# Fitting a nanobody to a bacterial DUF2442 protein

How should a binder cover a surface where acidic groups sit beside nonpolar side chains? Burying nonpolar atoms generally pays, but a carboxylate taken out of water needs a polar partner. Our target, a bacterial DUF2442 domain-containing protein, poses this problem across its N-terminus, a loop and nearby helices. All structures and binding effects described here are inferred by computation, not observed in experiments.

Target sequence: MWDMNDVCKIECRGAYSYWIQFDDGHCGEVDFSSYLGKGPVFEPLKELGFFKQAIIDGGTIAWPNGADIAPETLYEELEEPVSRVAEEPPEYNAGSGK

Starting nanobody: QVQLVESGGGSVQAGGSLRLSCAASGNISDIRIMGWFRQGPGKEREGVASIRRRSGSTYYTDSVKGRFTISQDNAKNTIYLQMNSLKPEDTAMYFCAGLALYFDSDGRSQEEEYWGRGTQVTVSS

A model of the two together, with the target as the first chain:
């Protein structure tokens, strides 16, 4: 309907972080630690072994228990600058994430 | 309750211009993307343009790039579609739409579409 962008690549960067790339090339690291308090579906993500099991499903990042985040929400997060260290360019990670 | 009200439609000759407006009212705080869709006679509804309310980023379908401009006035909760260099193939019912993004009580991401009633645009040759 909205012709919105889909997630096409993800790479776990450790401690509740994934690098995420959308099909238009928009990309960056997302810190999922803030999601741990949003509701019971996100509680299993506190265990890093489970956190690392995310896949791409339905055009977005999803975990085996059905936790996911709407692609437009993720896109919006990547458009706003993180108040901490600047994002790395995708080309440094492209060979390792494929 | 969200309500989207379009205005600005009408008839114009090819090469002319029209400006559509869509005012949003009600509980609109979760609406993050707004846009315009159109449905021509015997055709499926298609996206025309959209704008992300927070960043101002815009999208356009190829057939309108360079001719149409979407914009917003967040103080009035209104989006606009400036349509220039109109062609007969732009004739359609134009719908305003909004996409709400929120988290439900289980913590799951949800989206909800809201639609206006539409405004007719007719371009004669």
């Amino acid at each position: 309907m909205w012709d919105m962008n889909d997630v096409c690549k993800i790479e776990c960067r450790g401690a509740y972080s994934y690098w995420i790339q959308f099909d238009d090339g928009h990309c960056g690291e997302v810190d999922f630690s803030s999601y741990l308090g949003k509701g019971p579906v996100f509680e299993p993500l506190k265990e890093l072994g489970f956190f690392k099991q995310a896949i791409i499903d339905g055009g977005t990042i999803a975990w085996p228990n059905g936790a996911d985040i709407a692609p437009e929400t993720l896109y919006e997060e990547l458009e706003e600058p993180v108040s901490r260290v600047a994002e790395e360019p995708p080309e440094y990670n492209a060979g390792s994430g494929k | 309750q969200v309500q989207l009200v379009e205005s600005g439609g009408g008839s114009v000759q090819a090469g002319g211009s029209l400006r559509l407006s869509c005012a949003a009212s009600g509980n609109i705080s979760d609406i993050r993307i707004m846009g315009w869709f159109r449905q021509g006679p015997g055709k499926e509804r298609e996206g025309v343009a959209s704008i992300r309310r927070r960043s101002g980023s815009t999208y356009y379908t190829d057939s309108v790039k360079g001719r149409f401009t979407i914009s917003q006035d967040n103080a009035k909760n209104t989006i606009y579609l400036q349509m220039n260099s109109l062609k007969p193939e732009d004739t359609a019912m134009y719908f305003c739409a909004g996409l709400a993004l929120y988290f439900d009580s289980d913590g799951r991401s949800q989206e909800e579409e809201y639609w206006g009633r539409g405004t007719q645009v007719t371009v004669s040759s």

Numbering runs sequentially along each chain and follows no antibody scheme. Residues belong to the binder unless labelled as the target's.

Initially, Ile33, Phe37, Ala97, Leu99 and Glu113 surround target Trp2. Arg32, Arg52 and Arg54, from the binding loops CDR1 and CDR2, form salt bridges with an acidic helix bearing target Glu72 and Glu76. CDR3 reaches target Val41 and the target's Asp68–Ala70 loop. Each step edits the best design so far, called the template, and is compared with it.

## CDR3 and the surroundings of target Trp2

Step 1, Asp106→Tyr + Ser109→Asn, is computed to be favorable. Tyr106 keeps the backbone hydrogen bond to target Val41 and adds packing against target Pro40 and Val41, a nonpolar patch that plausibly suits a ring better than a carboxylate. Asn109 retains serine's bonds to the backbone of target Asp68 and Ala70, and also bonds to that aspartate's side chain. Although Arg52 loses its salt bridge to target Glu72 and Glu111 now lies near that like charge, both edits enter the template.

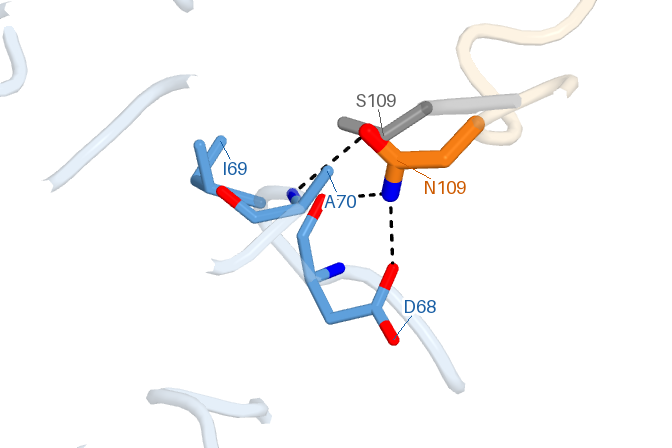
Ser109→Asn beside target Asp68, Ile69 and Ala70, with the old side chain gray, the new one orange and target residues blue. Each close-up shows one of several predicted models, with close polar atoms joined by dashes; the text counts only contacts that most of the models share.

In step 2, Ala97→Glu + Tyr106→Leu is computed to be strongly unfavorable. Glu97 trades alanine's packing on target Trp2 for a hydrogen bond, perhaps at the cost of burying a charge. Leu106 keeps the backbone bond but loses tyrosine's packing. Ile33 also leaves target Trp2, and Tyr59 moves onto it from target Asp3.

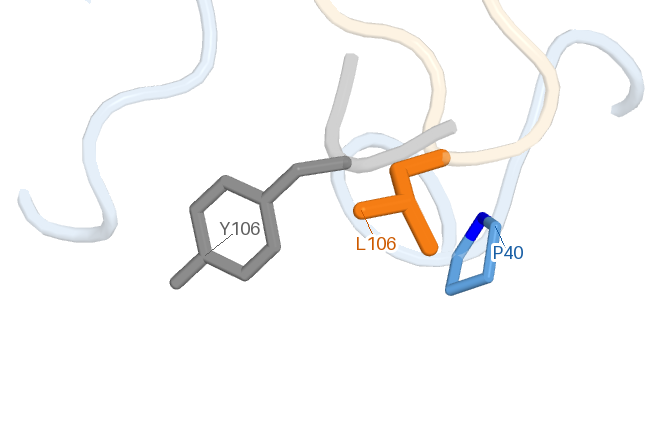
Tyr106→Leu near target Pro40, with the old binder superimposed on the new pose.

Step 3 makes Phe103→Leu + Asn109→Ser + Glu111→Pro, and the result is computed to be highly unfavorable. No reliable binding arrangement emerges, so we can reason only from the template, where Phe103 lies against target Tyr35, Lys38, Phe42 and Ile69. Serine may forfeit asparagine's added bond, and proline may distort CDR3.

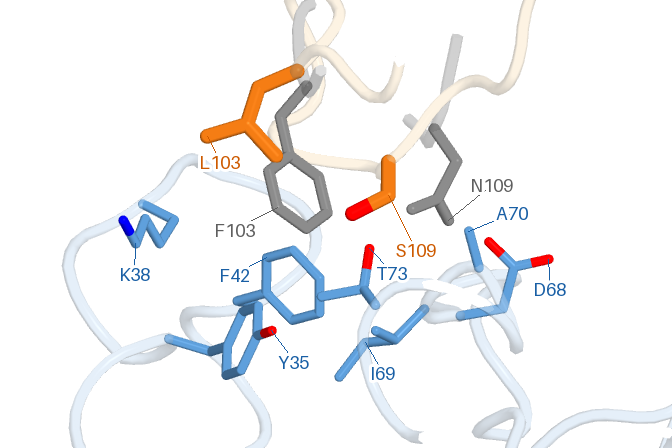
Asn109→Ser and Phe103→Leu among target Tyr35, Lys38, Phe42 and Asp68.

Arg52→Ser + Gly98→Arg, step 4, is computed to be markedly unfavorable. The binder's placement becomes uncertain. Serine probably cannot reach target Tyr75 as Arg52 does, while arginine brings bulk and charge where Gly98 only grazes target Trp2.

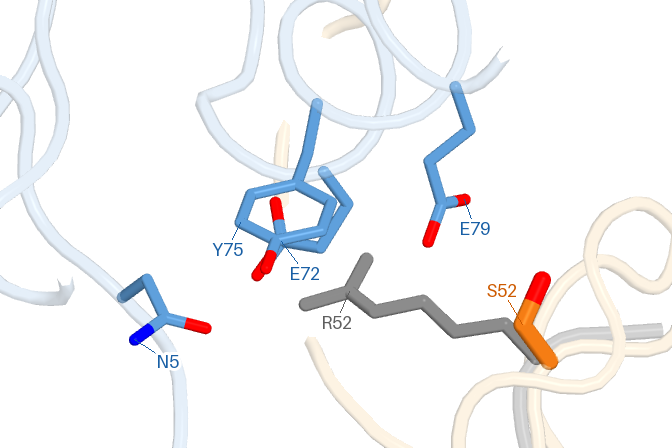
Arg52→Ser, overlaid on the template's pose, near target Glu72 and Tyr75.

For step 5, Ser105→Ala + Tyr106→Leu, the effect is computed to be very unfavorable. Position 105 makes only glancing contact before and after. Leu106 again lacks the packing on target Pro40 and Val41, and Asn109 loses its bonds to target Asp68. Nonpolar character alone seems insufficient at 106; the ring's shape may matter.

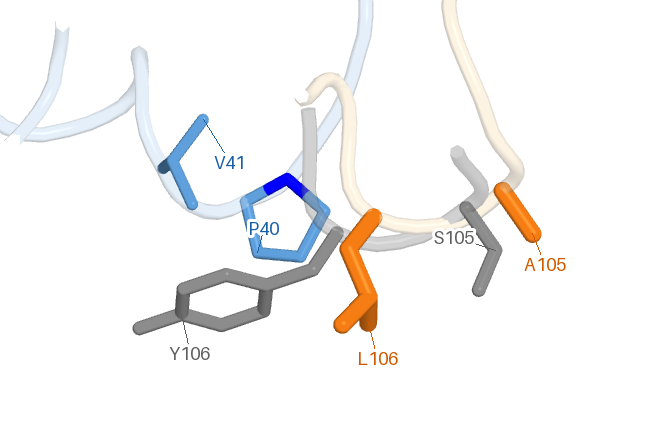
Tyr106→Leu and Ser105→Ala beside target Pro40 and Val41.

Step 6 combines Gly98→Asp + Leu99→Phe + Tyr106→Asp + Asn109→Val and is computed to be strongly unfavorable. The complex cannot be modelled with confidence. Charge and bulk arrive near target Trp2, the tyrosine ring disappears, and valine has no side-chain group for hydrogen bonding to the target loop. Any of these could contribute.

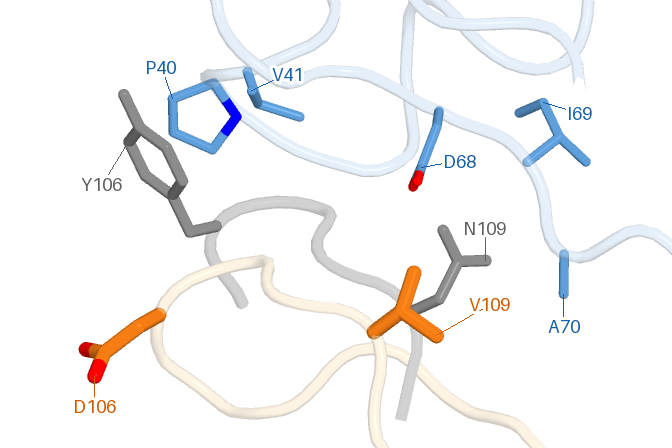
Asn109→Val and Tyr106→Asp, overlaid on the template's pose, with target Pro40, Val41 and Asp68–Ala70.

In step 7, Arg52→His + Ala97→Ser + Leu99→Thr + Leu101→Ile is computed to be unfavorable by a wide margin, leaving no dependable structure. Ala97 and Leu99 offer target Trp2 a nonpolar surface that hydroxyl groups may spoil. The other edits reshape side chains resting on target Tyr75 and Glu72.

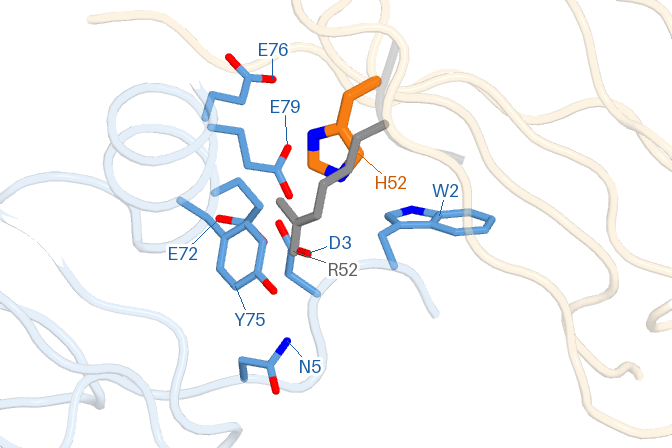
Arg52→His with target residues including Asn5, Glu72 and Tyr75.

## Around target Met4 and Lys38

Step 8, Ile33→Met + Gly98→Val + Phe103→Leu, is computed to be favorable. The longer, flexible Met33 keeps isoleucine's contacts with target Trp2 and Glu72 and also reaches target Met4. Val98 still only brushes target Trp2, while Leu103 retains just target Lys38 from phenylalanine's packing partners. Elsewhere, Arg52 regains its salt bridge, Arg32 bonds to target Thr73, and Glu111 no longer crowds target Glu72. These gains may outweigh the lost packing, though no edit can be credited alone. All three carry forward.

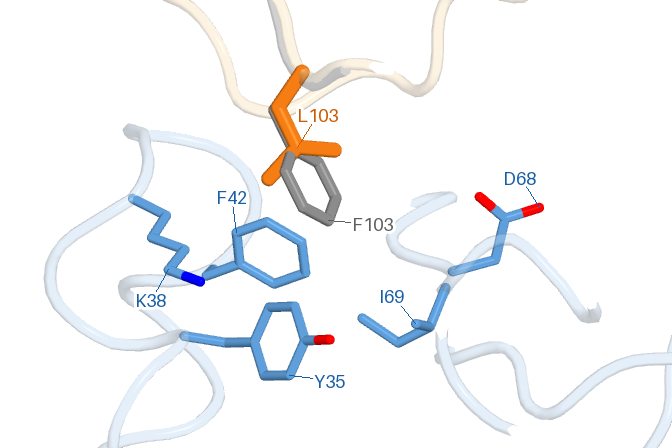
Phe103→Leu beside target Tyr35, Lys38, Phe42 and Ile69.

Ser50→Asp + Arg52→Gly + Leu99→Met + Leu103→Trp, step 9, is computed to be highly unfavorable. No trustworthy pose results. Glycine removes the side chain engaging target Glu72 and Tyr75, and aspartate puts charge where Ser50 meets target Trp2. The other edits may disturb packing at target Met4 and Lys38.

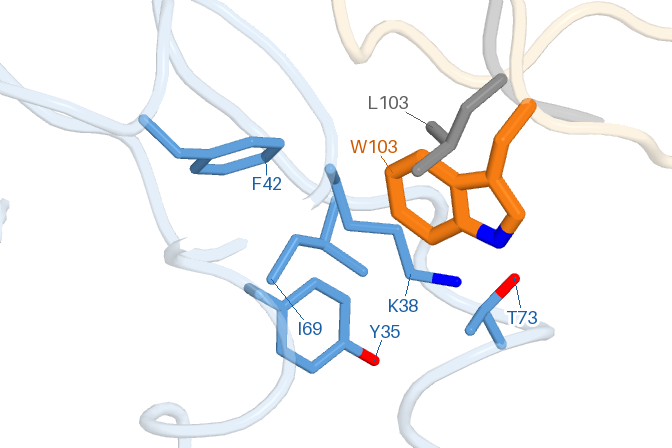
Leu103→Trp near target Tyr35, Lys38 and Phe42.

Step 10 introduces Gly35→Arg + Ser50→Glu + Leu99→Phe + Ser105→Thr, a set computed to be very unfavorable. Positions 35, 50 and 99 all border target Trp2 in the template. Enlarging them together, two with charges, could crowd out its indole ring, although the new geometry is too uncertain to confirm this.

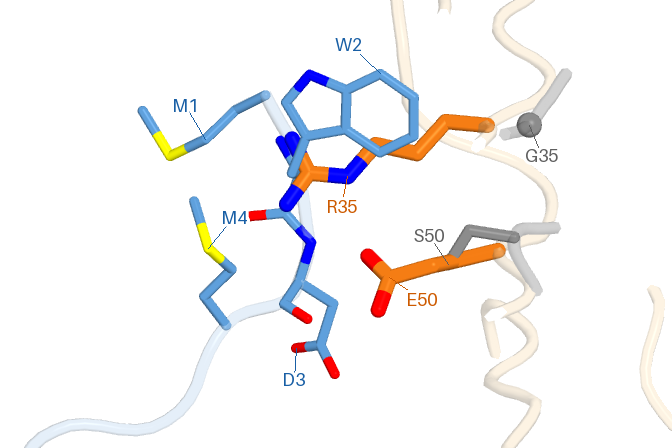
Ser50→Glu and Gly35→Arg, overlaid on the template's pose, beside target Met1–Met4.

In step 11, Tyr102→Phe + Ser105→Gly + Tyr106→Gly + Asn109→Ser is computed to be strongly unfavorable, with no settled binding mode. Tyr102 has no persistent target contact to lose. Likelier costs are the missing Tyr106 ring and Asn109 amide, along with glycines that make CDR3 harder to hold in one shape.

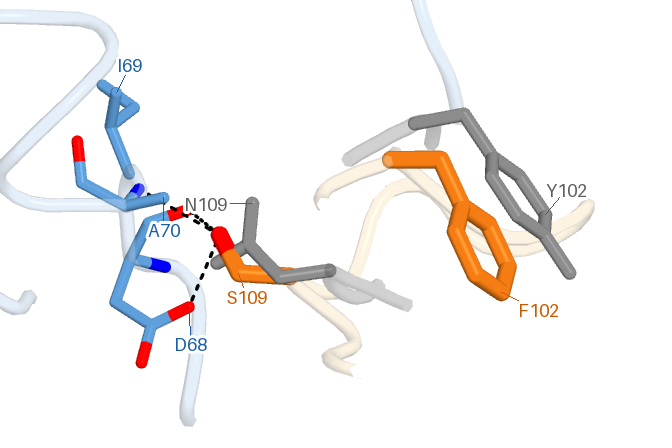
Asn109→Ser and Tyr102→Phe with target Asp68, Ile69 and Ala70.

## The acidic helix and its neighboring patches

Step 12 makes Arg32→Leu + Arg54→Trp + Leu101→Val + Tyr102→Trp and is computed to be favorable. Salt bridges to target Glu76 give way to packing: Leu32 lies on target Glu72 and Thr73, while Trp54 covers target Glu76 and makes a backbone hydrogen bond with it. Ser55 switches its hydrogen bonding from target Glu79 to target Glu76. Val101 eases away from target Glu72, which gains contact with Leu99 and loses its bridge to Arg52. Trp102 finds no lasting partner.

Exposed salt bridges compete with water, so covering glutamate's methylene groups while supplying a hydroxyl partner may be a good exchange. All four edits join the template.

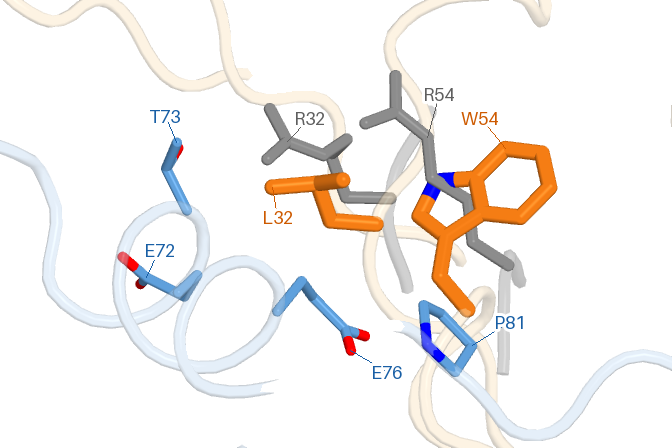
Arg32→Leu and Arg54→Trp beside target Glu72, Thr73 and Glu76.

For step 13, Met33→Ile + Ser57→Asn + Tyr106→Gly + Asn109→Ser, the outcome is computed to be markedly unfavorable. The binder cannot be placed reliably. Ser57 only skims target Tyr75, but the other edits remove the side chains that reach target Met4, Pro40 and the carboxylate of target Asp68, plausibly weakening several patches at once.

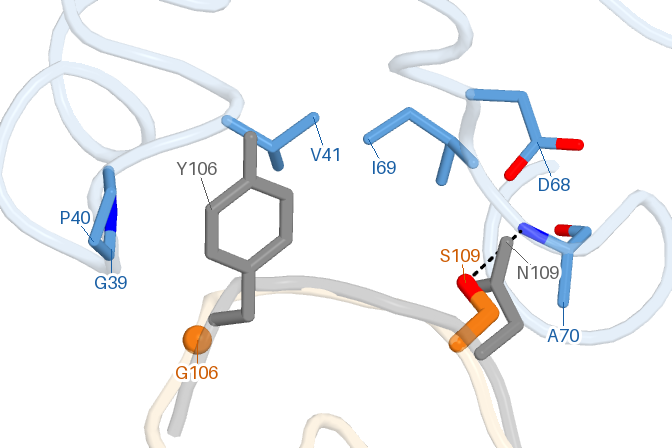
Asn109→Ser and Tyr106→Gly near target Pro40, Val41 and Asp68–Ala70.

Step 14, Arg53→Gln + Ser57→Thr + Leu99→Ile + Ser105→Lys, is computed to be highly unfavorable and yields no convincing complex. Of the replaced residues, only Leu99 packs substantially, against target Trp2 and Glu72. Isoleucine branches nearer the backbone and might fit poorly, but the contacts do not establish the cause.

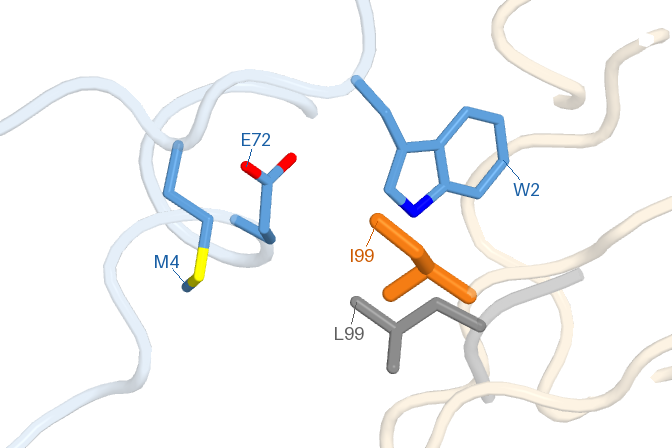
Leu99→Ile among target Trp2, Met4 and Glu72.

Leu32→Pro + Ser50→Gly + Tyr106→Ser, step 15, is computed to be very unfavorable. Each edit replaces a packing side chain, at the acidic helix, target Trp2, and target Pro40 and Val41 respectively. With the pose unresolved, lost surface contact is a reasonable guess; proline may also strain CDR1.

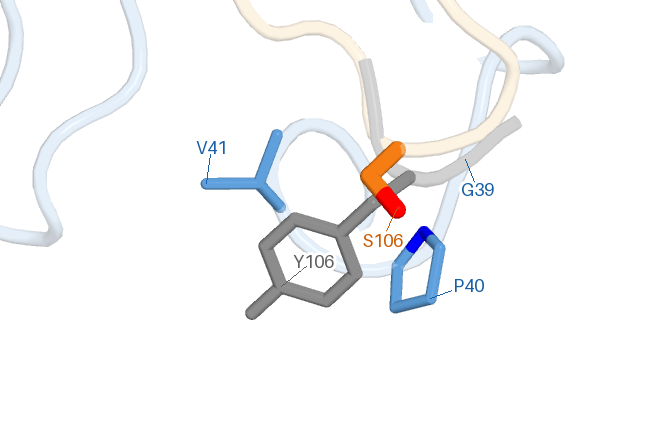
Tyr106→Ser beside target Gly39, Pro40 and Val41.

## Along the CDR3 loop

In step 16, Leu32→Thr + Leu103→Pro + Glu111→Arg is computed to be strongly unfavorable, without a credible docked structure. Reversing the charge near target Glu72 looks attractive in isolation. However, Leu103 now rests on target Tyr35, Lys38 and Phe42, and proline could disrupt that packing and the loop's shape. Threonine also offers the helix less nonpolar surface.

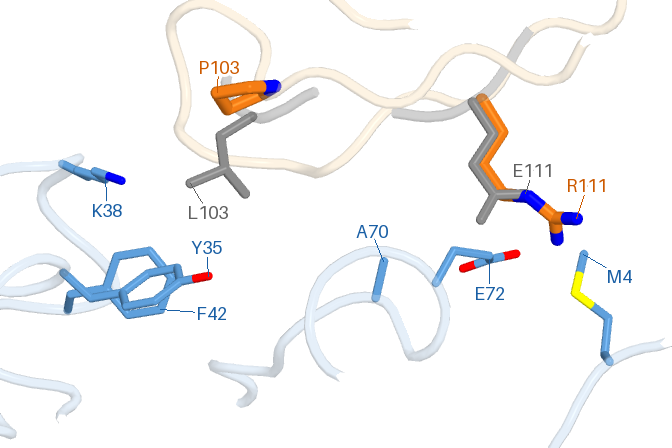
Glu111→Arg and Leu103→Pro, overlaid on the template's pose, with target Tyr35, Lys38, Phe42 and Glu72.

Step 17 pairs Val101→Ala + Gly107→Ala and is computed to be unfavorable by a large margin. Both original residues touch the target only lightly, so contacts do not explain why a clear pose disappears. Gly107, near target Gly39 and Val41, may need a backbone shape or tight space that excludes a methyl group.

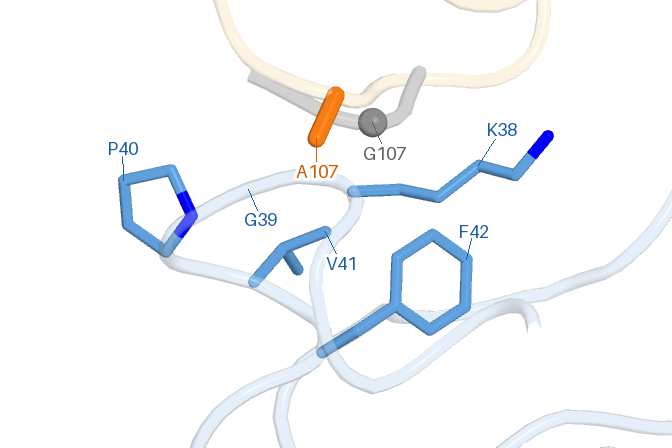
Gly107→Ala alongside target Lys38–Phe42.

## CDR2 beside target Tyr75

Step 18, Arg52→Asn + Glu111→Gln, is computed to be markedly unfavorable, and the binding geometry is left in doubt. In the template, Arg52 hydrogen-bonds to target Asn5 and lies against target Tyr75. Asparagine is probably too short for both roles, and any relief from neutralizing Glu111 near target Glu72 does not compensate.

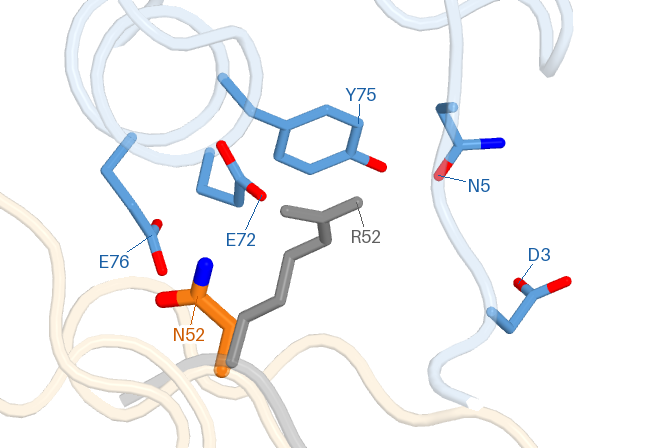
Arg52→Asn, overlaid on the template's pose, near target Asn5, Glu72 and Tyr75.

With Arg52→Asp + Ser57→Phe, step 19 is computed to be highly unfavorable. Again no firm pose emerges. Aspartate replaces arginine's reach with a short, negative side chain facing an acidic surface, while phenylalanine may crowd the spot where Ser57 skims target Tyr75.

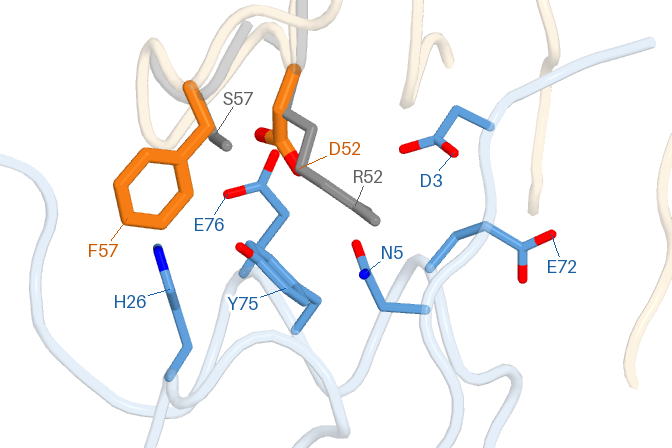
Arg52→Asp and Ser57→Phe, overlaid on the template's pose, near target Asp3, Asn5, Glu72 and Tyr75.

## The whole interface

The best design carries the edits of steps 1, 8 and 12. It is computed to be far more favorable than the start, with moderate confidence in its predicted interface.

Final nanobody: QVQLVESGGGSVQAGGSLRLSCAASGNISDILMMGWFRQGPGKEREGVASIRRWSGSTYYTDSVKGRFTISQDNAKNTIYLQMNSLKPEDTAMYFCAVLAVWLDSYGRNQEEEYWGRGTQVTVSS

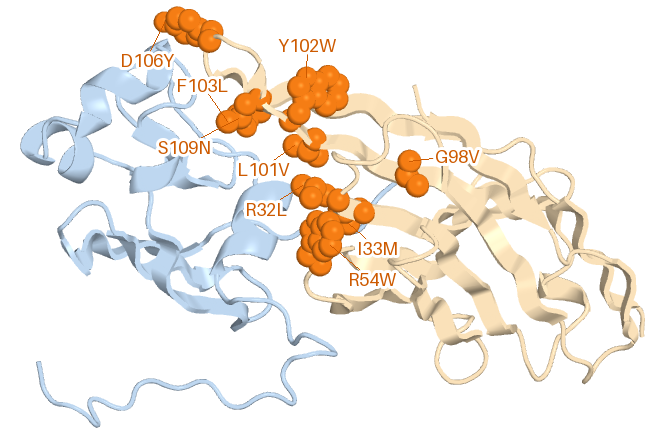
The final complex, with the target pale blue, the binder pale orange and side chains that differ from the start as orange spheres.

Because every step changes several residues, preferences at single positions remain inferences. Around target Trp2, the predictions favor a close, largely nonpolar enclosure: Met33, Phe37 and Leu99, small residues at 50 and 97, and a hydrogen bond from Glu113. Along CDR3, they favor leucine at 103, an aromatic ring at 106 against target Pro40 and Val41, glycine at 107, and an amide at 109 for the target's Asp68–Ala70 loop.

At the acidic helix, the predictions favor packing from Leu32 and Trp54, a hydroxyl at 55, and the long Arg52 against target Tyr75, even without its salt bridge. They disfavor combinations that shorten Arg52, replace Leu99, Tyr106 or Asn109, add charge around target Trp2, or put new prolines or glycines into the contacting loops.